Fitting a helical minibinder to an archaeal exosome protein

An exposed beta sheet poses an awkward chemical problem for a binder. Greasy side chains lie next to charged ones, and the surrounding loops present backbone groups that would otherwise bond to water, so covering one kind of surface means dealing with the others. The target here, an exosome protein from Archaea (possibly a single domain of it), offered such a site to a 74-residue minibinder. All structures and binding effects described below were computed, and none came from measurements.

The target sequence: MTVFNGARKDMREARLPQLEVVSARISAIVHATEDVDRILQALSRVFPKESFPSKAETRRFHGHFGNEIRMVNLIVRGGPARSFLEHLWKSLPSFDRASVLDALDKHLDSSGGLHLRFDKQEVFRGILRMKDQDPIKIHLSFQSRIKSDLELSEGIKQLLESLENSLGDSTNHSEIAS

The starting binder: SNFIFSFSEIFIALWSAQDRREAIRILERFIEESKGNEKEQEMFRILKRRLENGMDIEEVLDEFSKLYNEFASQ

The two are predicted to dock like this:
């Protein structure tokens, strides 16, 4: 048993619980004035190359006066969900990655899911930017062998920090051909 | 029906809510701003009760679509 907090025995970066990315769900609203095919094309940019789901679920909502709103849902599970997270993180501007890490608790729900929200209009321009109004919503769910809400949220933080560190360690070779 | 808020305005406001608590606050504002339209207010109160009873936002959006069409068709 370690002593009280000030001299807590450091397990020397003991191996973290292995987090499993269970699923990623990507959702957006399509207004009557918007083109669903353009939105799907824009959403494909959030996925690793050639990993865009072959089928999108579409739900329709009608108002009394004929206005149609559609909700598009894309779901990936298992390894593809992990790859999606890694691609998404790499694709974010460094400012936005830092913002998520600085305020991670605001992006976690009570079940340990990670929520991110992006500007739908900027995605048409090929830009990922965080936004709250009429967003593209991304929800990632995780699982750990250690069953504790505190450990899951800490594990998510460490996973994202690991992804962030690997970007710095790889140095900036990823954009050399632009 | 002469609702003060359009279907799209209500839908997107609820879609944009960060969580159930914010969605409830949005509905409270809609109730206050729809004074003078008792049907519209009743619709918002029903949706608010659904959220308070644990319905998530996507489920509330389904309920909203149904209620809007029922109440606006009178």

A script chose the changes, and each variant was built on the best design so far, called the reference, and compared with it.

The first variant carried Y68N, in the binder's fourth helix, where tyrosine had rested against the target's Gly63 and His64. The change left predicted affinity about as it was. Asn68 formed hydrogen bonds to the backbone and side chain of His64, and binder Phe7 picked up the target's Asn67. Polar bonding seemed a roughly even trade for ring packing, and the starting design remained the reference.

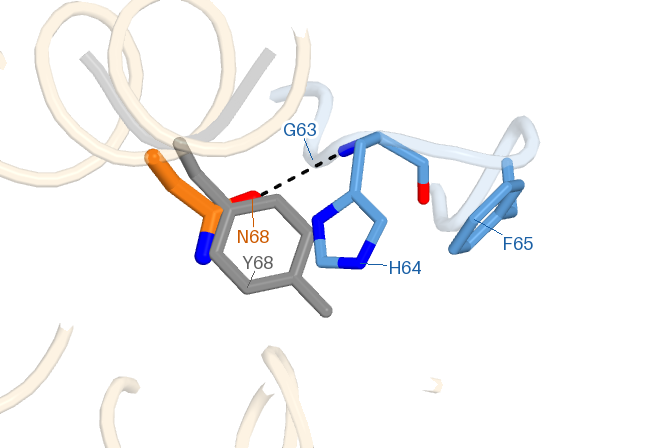
Y68N beside target Gly63, His64 and Phe65, with the old side chain in gray, the new one in orange and target residues in blue. The close-ups each come from a single predicted structure, whose polar contacts are dashed; only those that persist from model to model count as bonds in the text.

Next came W15F/D62E. In the first helix, Trp15 had covered the target's Ser27, Ala28, Ile29, Met71, Asp134 and Lys137 and bonded to the backbone of Pro135. In the fourth, Asp62 had paired with the target's Arg59 and touched Phe61. Together the changes rendered the binder more potent in the prediction, and this became the reference.

Phe15 kept most of the packing, lost Asp134 and leaned on Pro135 without a hydrogen bond, while Glu62 kept the salt bridge. Nearby, binder Gln18 moved from the target's Arg117 to His115 and the backbone of Lys106. The smaller ring may have let this region settle, or the longer acid may have reached Arg59 more comfortably; neither change was tried alone.

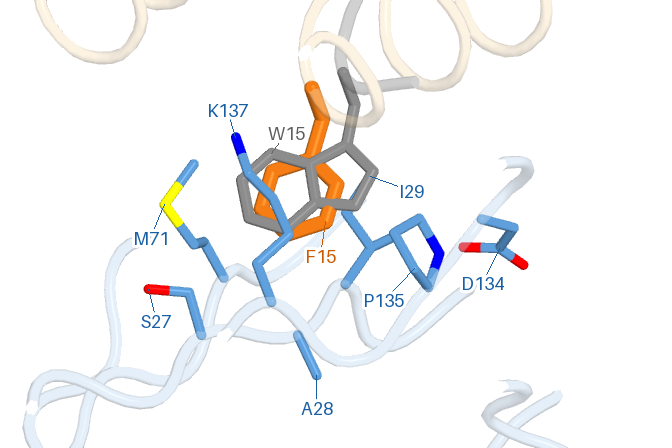
W15F among target Ser27, Ala28, Ile29, Met71, Asp134, Pro135 and Lys137.

Q18W/A72T replaced that glutamine, in the loop after the first helix, along with a fourth-helix alanine that touched the target's His64. Bearing both substitutions, the binder was predicted to bind far less strongly, and they were dropped. Trp18 lay against the target's His107, His115 and Arg117 but made no bond to Lys106, and binder Ala17 lost its backbone bond to the target's Lys137. Thr72 added a hydrogen bond to His64. A bulky ring disturbing the loop was a plausible cause, though the threonine could have contributed.

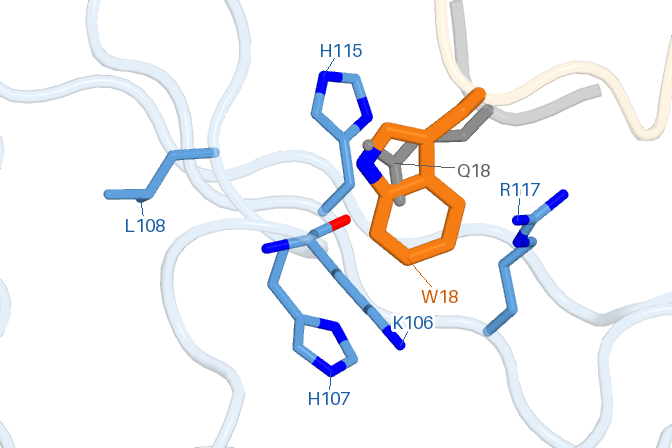
Q18W with target Lys106, His107, His115 and Arg117.

Q18V changed only the glutamine, with its contacts to the target's Lys106 and His115. This weakened predicted affinity, so the reference stood. Valine still touched His115, but its short hydrocarbon side chain could not bond to the Lys106 backbone, which suggested that this hydrogen bond mattered.

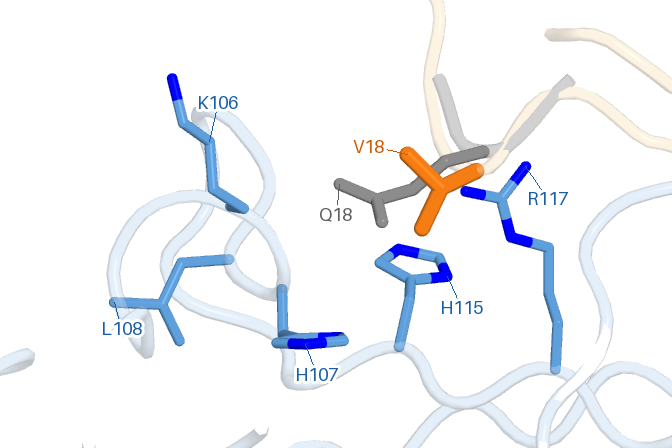
Q18V with target Lys106, His107, His115 and Arg117.

I12T altered a first-helix isoleucine that sat against the target's His31 and Asp134. It made the modelled binder more potent and joined W15F/D62E in the reference. Thr12 kept both neighbours and also touched the target's Ile29. Elsewhere, binder Phe7 regained a contact with the target's Phe61, while binder Ser65 lost its bond to the backbone of the target's His62. A smaller, more polar side chain probably suited a spot beside histidine and aspartate, although no new hydrogen bond appeared.

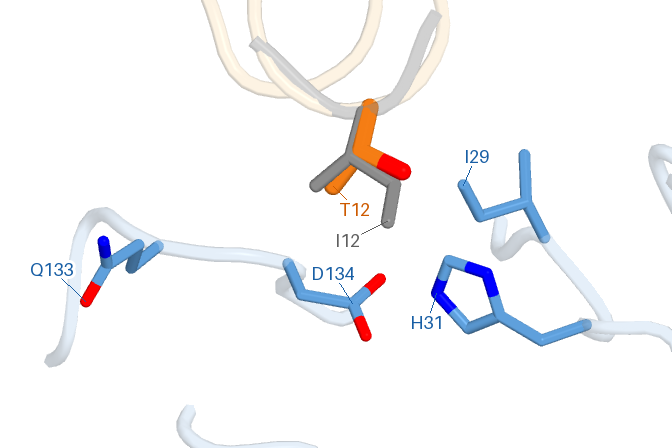
I12T near target Ile29, His31, Gln133 and Asp134.

S16M lay at the end of the first helix, where serine had bonded to the backbone of the target's Asp134 and, through its own backbone, to Arg117. With methionine there, the binder was expected to bind much less strongly, and serine stayed. Met16 kept the Arg117 bond and pressed on Arg117 and Pro135, but the bond to Asp134 vanished. Binder Thr12 and Phe15 also lost some packing, as though the longer side chain had wedged them away from the target's loops.

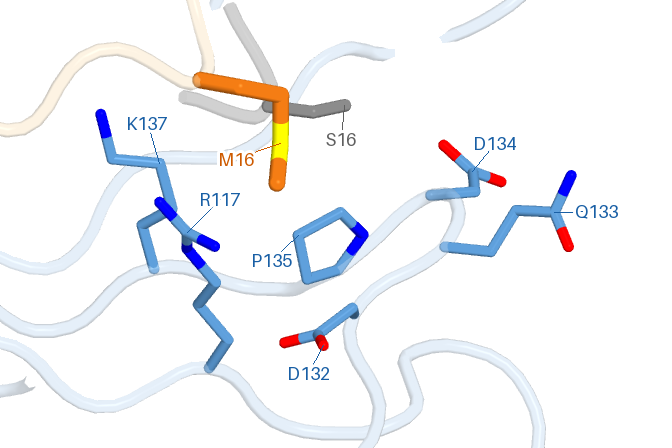
S16M beside target Arg117, Asp134, Pro135 and Lys137.

Q18Y returned to the binder's glutamine, which by now held the target's His115 through a backbone hydrogen bond as well as packing, and still bonded to Lys106. Computed affinity fell, and the change was discarded. Tyr18 bonded to the target's His107 and lay along His115, Leu116 and Arg117, but the glutamine's hydrogen bonds were gone. Broader contact apparently did not repay their loss.

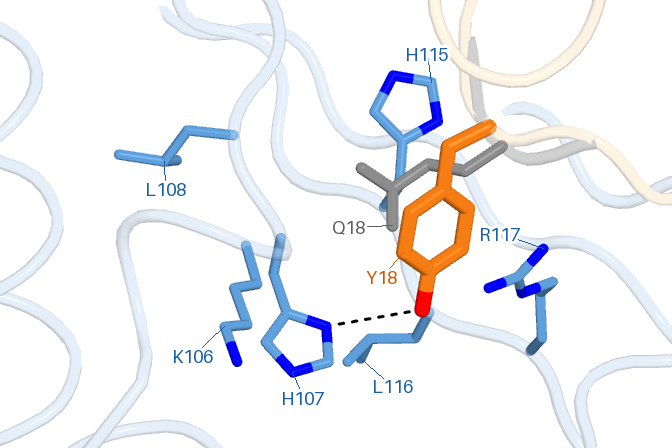
Q18Y with target Lys106, His107, His115, Leu116 and Arg117.

A72Y/S73H changed the end of the fourth helix, where Ala72 touched the target's His64 and Ser73 only grazed it. The pair rendered the binder neither clearly more nor less potent in the prediction, and was not kept. Tyr72 met the same histidine and His73 found no lasting partner, so the added bulk seemed to have little to grip.

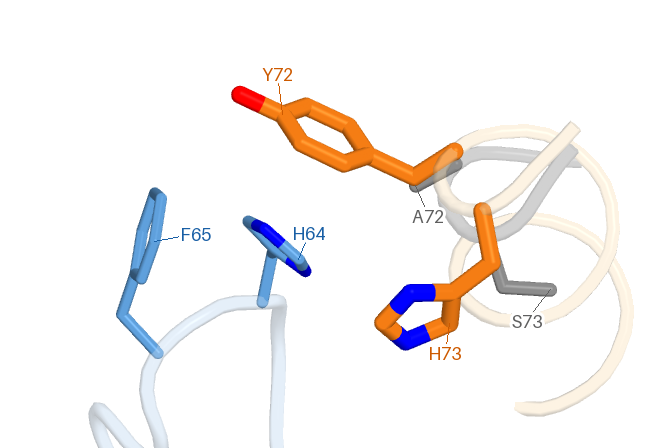
A72Y/S73H near target His64 and Phe65.

F7H/L61K involved both helices of the binding face. Phe7, in the first, had rested on the target's Phe61, His62, Gly63 and Ile69, while Leu61, in the fourth, had only brushed the target's Phe61 and Met71. Bearing these substitutions, the binder was predicted to bind less strongly, and the reference held. His7 kept the same neighbours and Lys61 lay against Met71, though binder Thr12 lost the target's Ile29. The contacts explained little, but either change could have paid a price for placing a polar group in greasy surroundings.

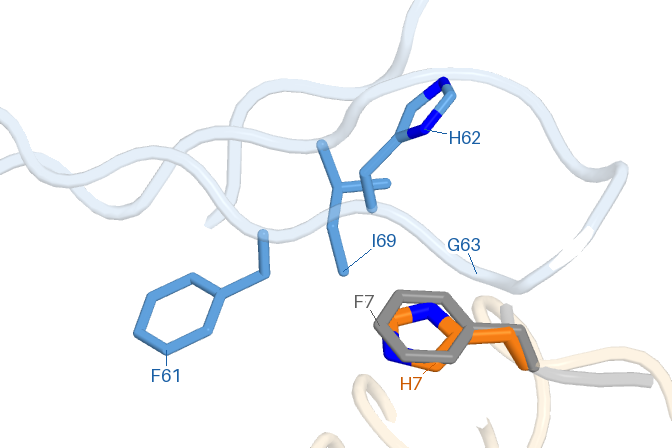
F7H against target Phe61, His62, Gly63 and Ile69.

F7N/F11M replaced the same Phe7 and, one helical turn along, Phe11, which had covered the target's Ile29, Phe61 and Ile69. The pair weakened predicted affinity and was set aside. Asn7 made only glancing contact, and Met11 held Phe61 and Ile69 but not Ile29. Thinner coverage of the hydrophobic patch was the likely cost, with each change's share unknown.

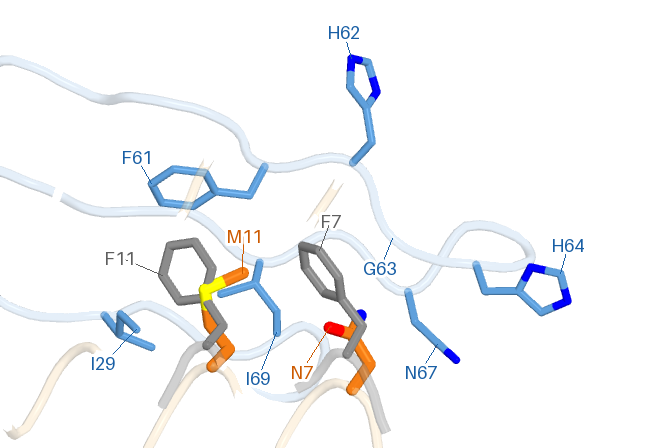
F7N/F11M with target Ile29, Phe61, His62, Gly63 and Ile69.

F15M/L61K combined the lysine at the lightly engaged Leu61 with a change to Phe15, which had spanned the target's Ser27, Ala28, Ile29, Met71, Pro135 and Lys137. This rendered the modelled binder less potent, so neither was retained. Met15 packed against only Ile29 and Met71, while Lys61 touched the target's Phe61 and brought its positive charge near Arg59. Lost packing, charge repulsion or both could have been responsible.

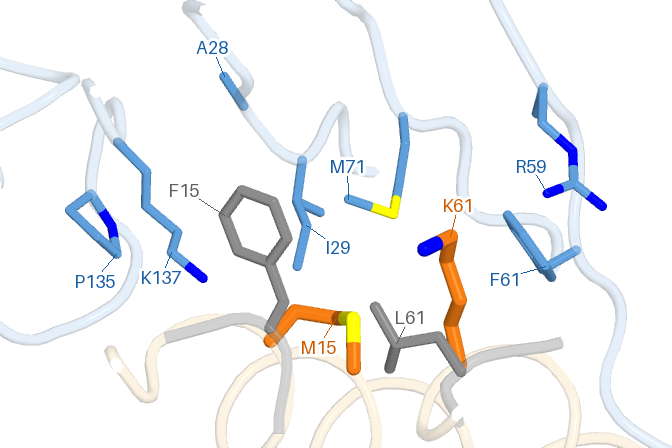
F15M/L61K with target Ile29, Arg59, Phe61, Met71 and Lys137.

F15D changed that broadly packed phenylalanine on its own. With aspartate there, the binder was predicted to bind far less strongly, and Phe15 stayed. Asp15 kept the backbone bond to the target's Lys137 but packed against Ile29 alone. The ring's coverage was gone, and a charge on this largely nonpolar patch was probably costly even with a lysine nearby.

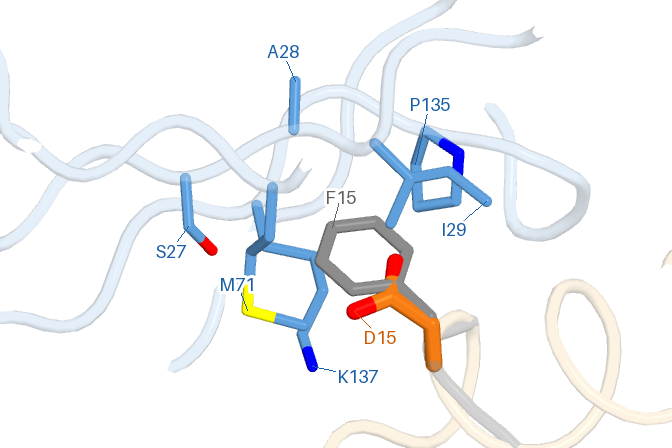
F15D among target Ser27, Ala28, Ile29, Met71, Pro135 and Lys137.

L61I swapped the binder leucine that skimmed the target's Phe61 and Met71 for its isomer. Predicted affinity stayed about level, and the reference was unchanged. Ile61 sat more steadily on Phe61, but this modest reshaping of a hydrocarbon side chain seemed to count for little.

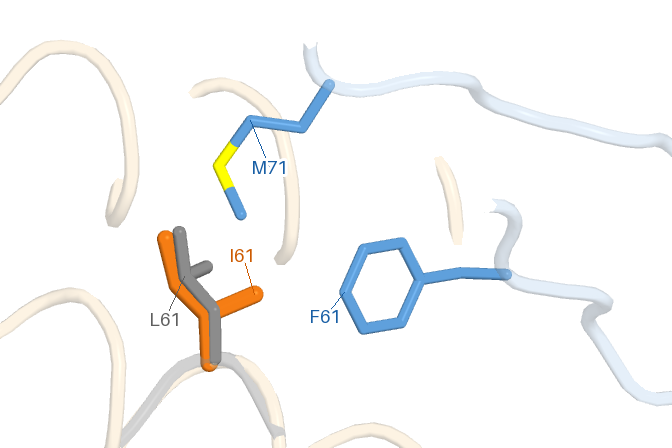
L61I beside target Phe61 and Met71.

Q18L/I57Y altered the glutamine bonded to the target's Lys106 and His115, plus a fourth-helix isoleucine with no regular target contact. The pair made the binder less potent in the prediction and was not carried forward. Leu18 kept the backbone bond to His115 and touched His115 and Arg117, while Tyr57 just reached the target's Lys137. The missing Lys106 bond matched the other replacements of Gln18, although an effect of the tyrosine could not be excluded.

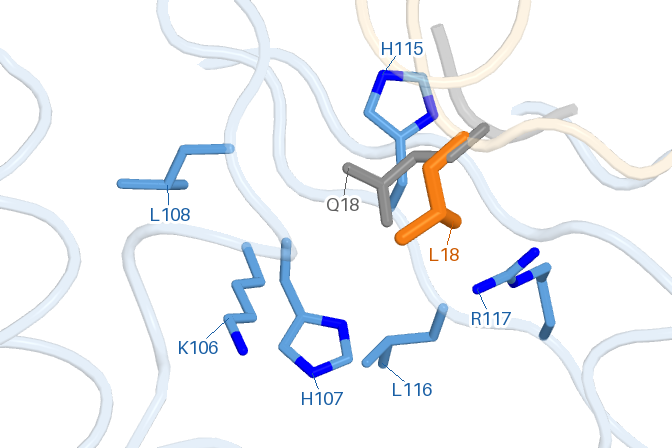
Q18L with target Lys106, His107, His115 and Arg117.

S1F/F7W enlarged the binder's first residue, which touched the target's Phe65, and the ring lying on the target's Phe61, His62, Gly63 and Ile69. Bearing both, the binder was expected to bind with about the same strength, so the reference stood. Phe1 still met Phe65, and Trp7 kept the old contacts and added the target's Asn67. There appeared to be room for a larger ring, but no clear reward for the pair.

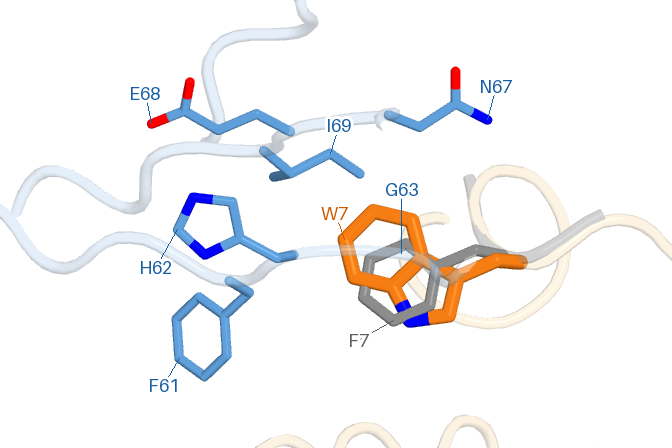
F7W against target Phe61, His62, Gly63, Asn67 and Ile69.

The best design overall was therefore I12T/W15F/D62E, which had a confidently modelled interface and was predicted to bind better than the start.

Its sequence: SNFIFSFSEIFTALFSAQDRREAIRILERFIEESKGNEKEQEMFRILKRRLENGMDIEEVLEEFSKLYNEFASQ

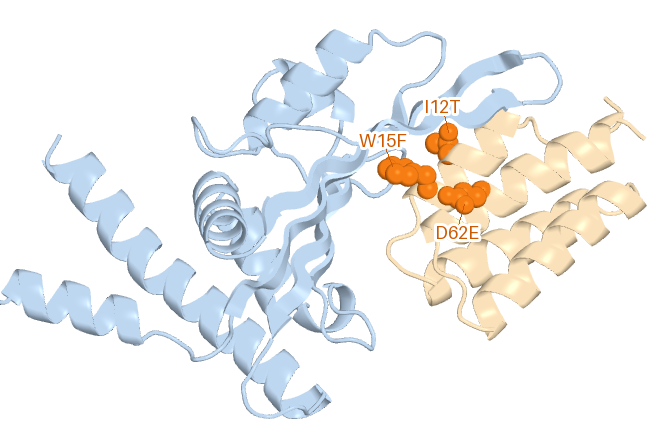
The whole final complex, with the target in pale blue, the binder in pale orange and the side chains that differ from the start as orange spheres.

The predictions favored a binder with a row of aromatic rings at positions 7, 11 and 15, laid across the target's Ile29, Phe61, Ile69 and Met71. The evidence was firmest for Phe15, where aspartate alone was very costly. Positions 7 and 11 were only changed in pairs, and variants that made position 7 polar fared worse, whereas one with tryptophan held level.

Beside that row, the predictions favored compact polar side chains: threonine at binder position 12, serine at 16 to reach the target's Asp134 backbone, and glutamine at 18 to reach its Lys106 backbone. On the fourth helix, the best design set Glu58 and Glu62 against the target's Arg59, with Glu58 also meeting Arg25, and bonded Asn69 to the backbone of the target's His62 and His64. Binder positions 1, 68, 72 and 73 looked more forgiving, and position 61 accepted leucine or isoleucine. The things to avoid were an acid at 15, a long greasy side chain at 16, probably a lysine at 61, and trading the glutamine at 18 for a hydrophobic or aromatic residue, even one that touched more of the target.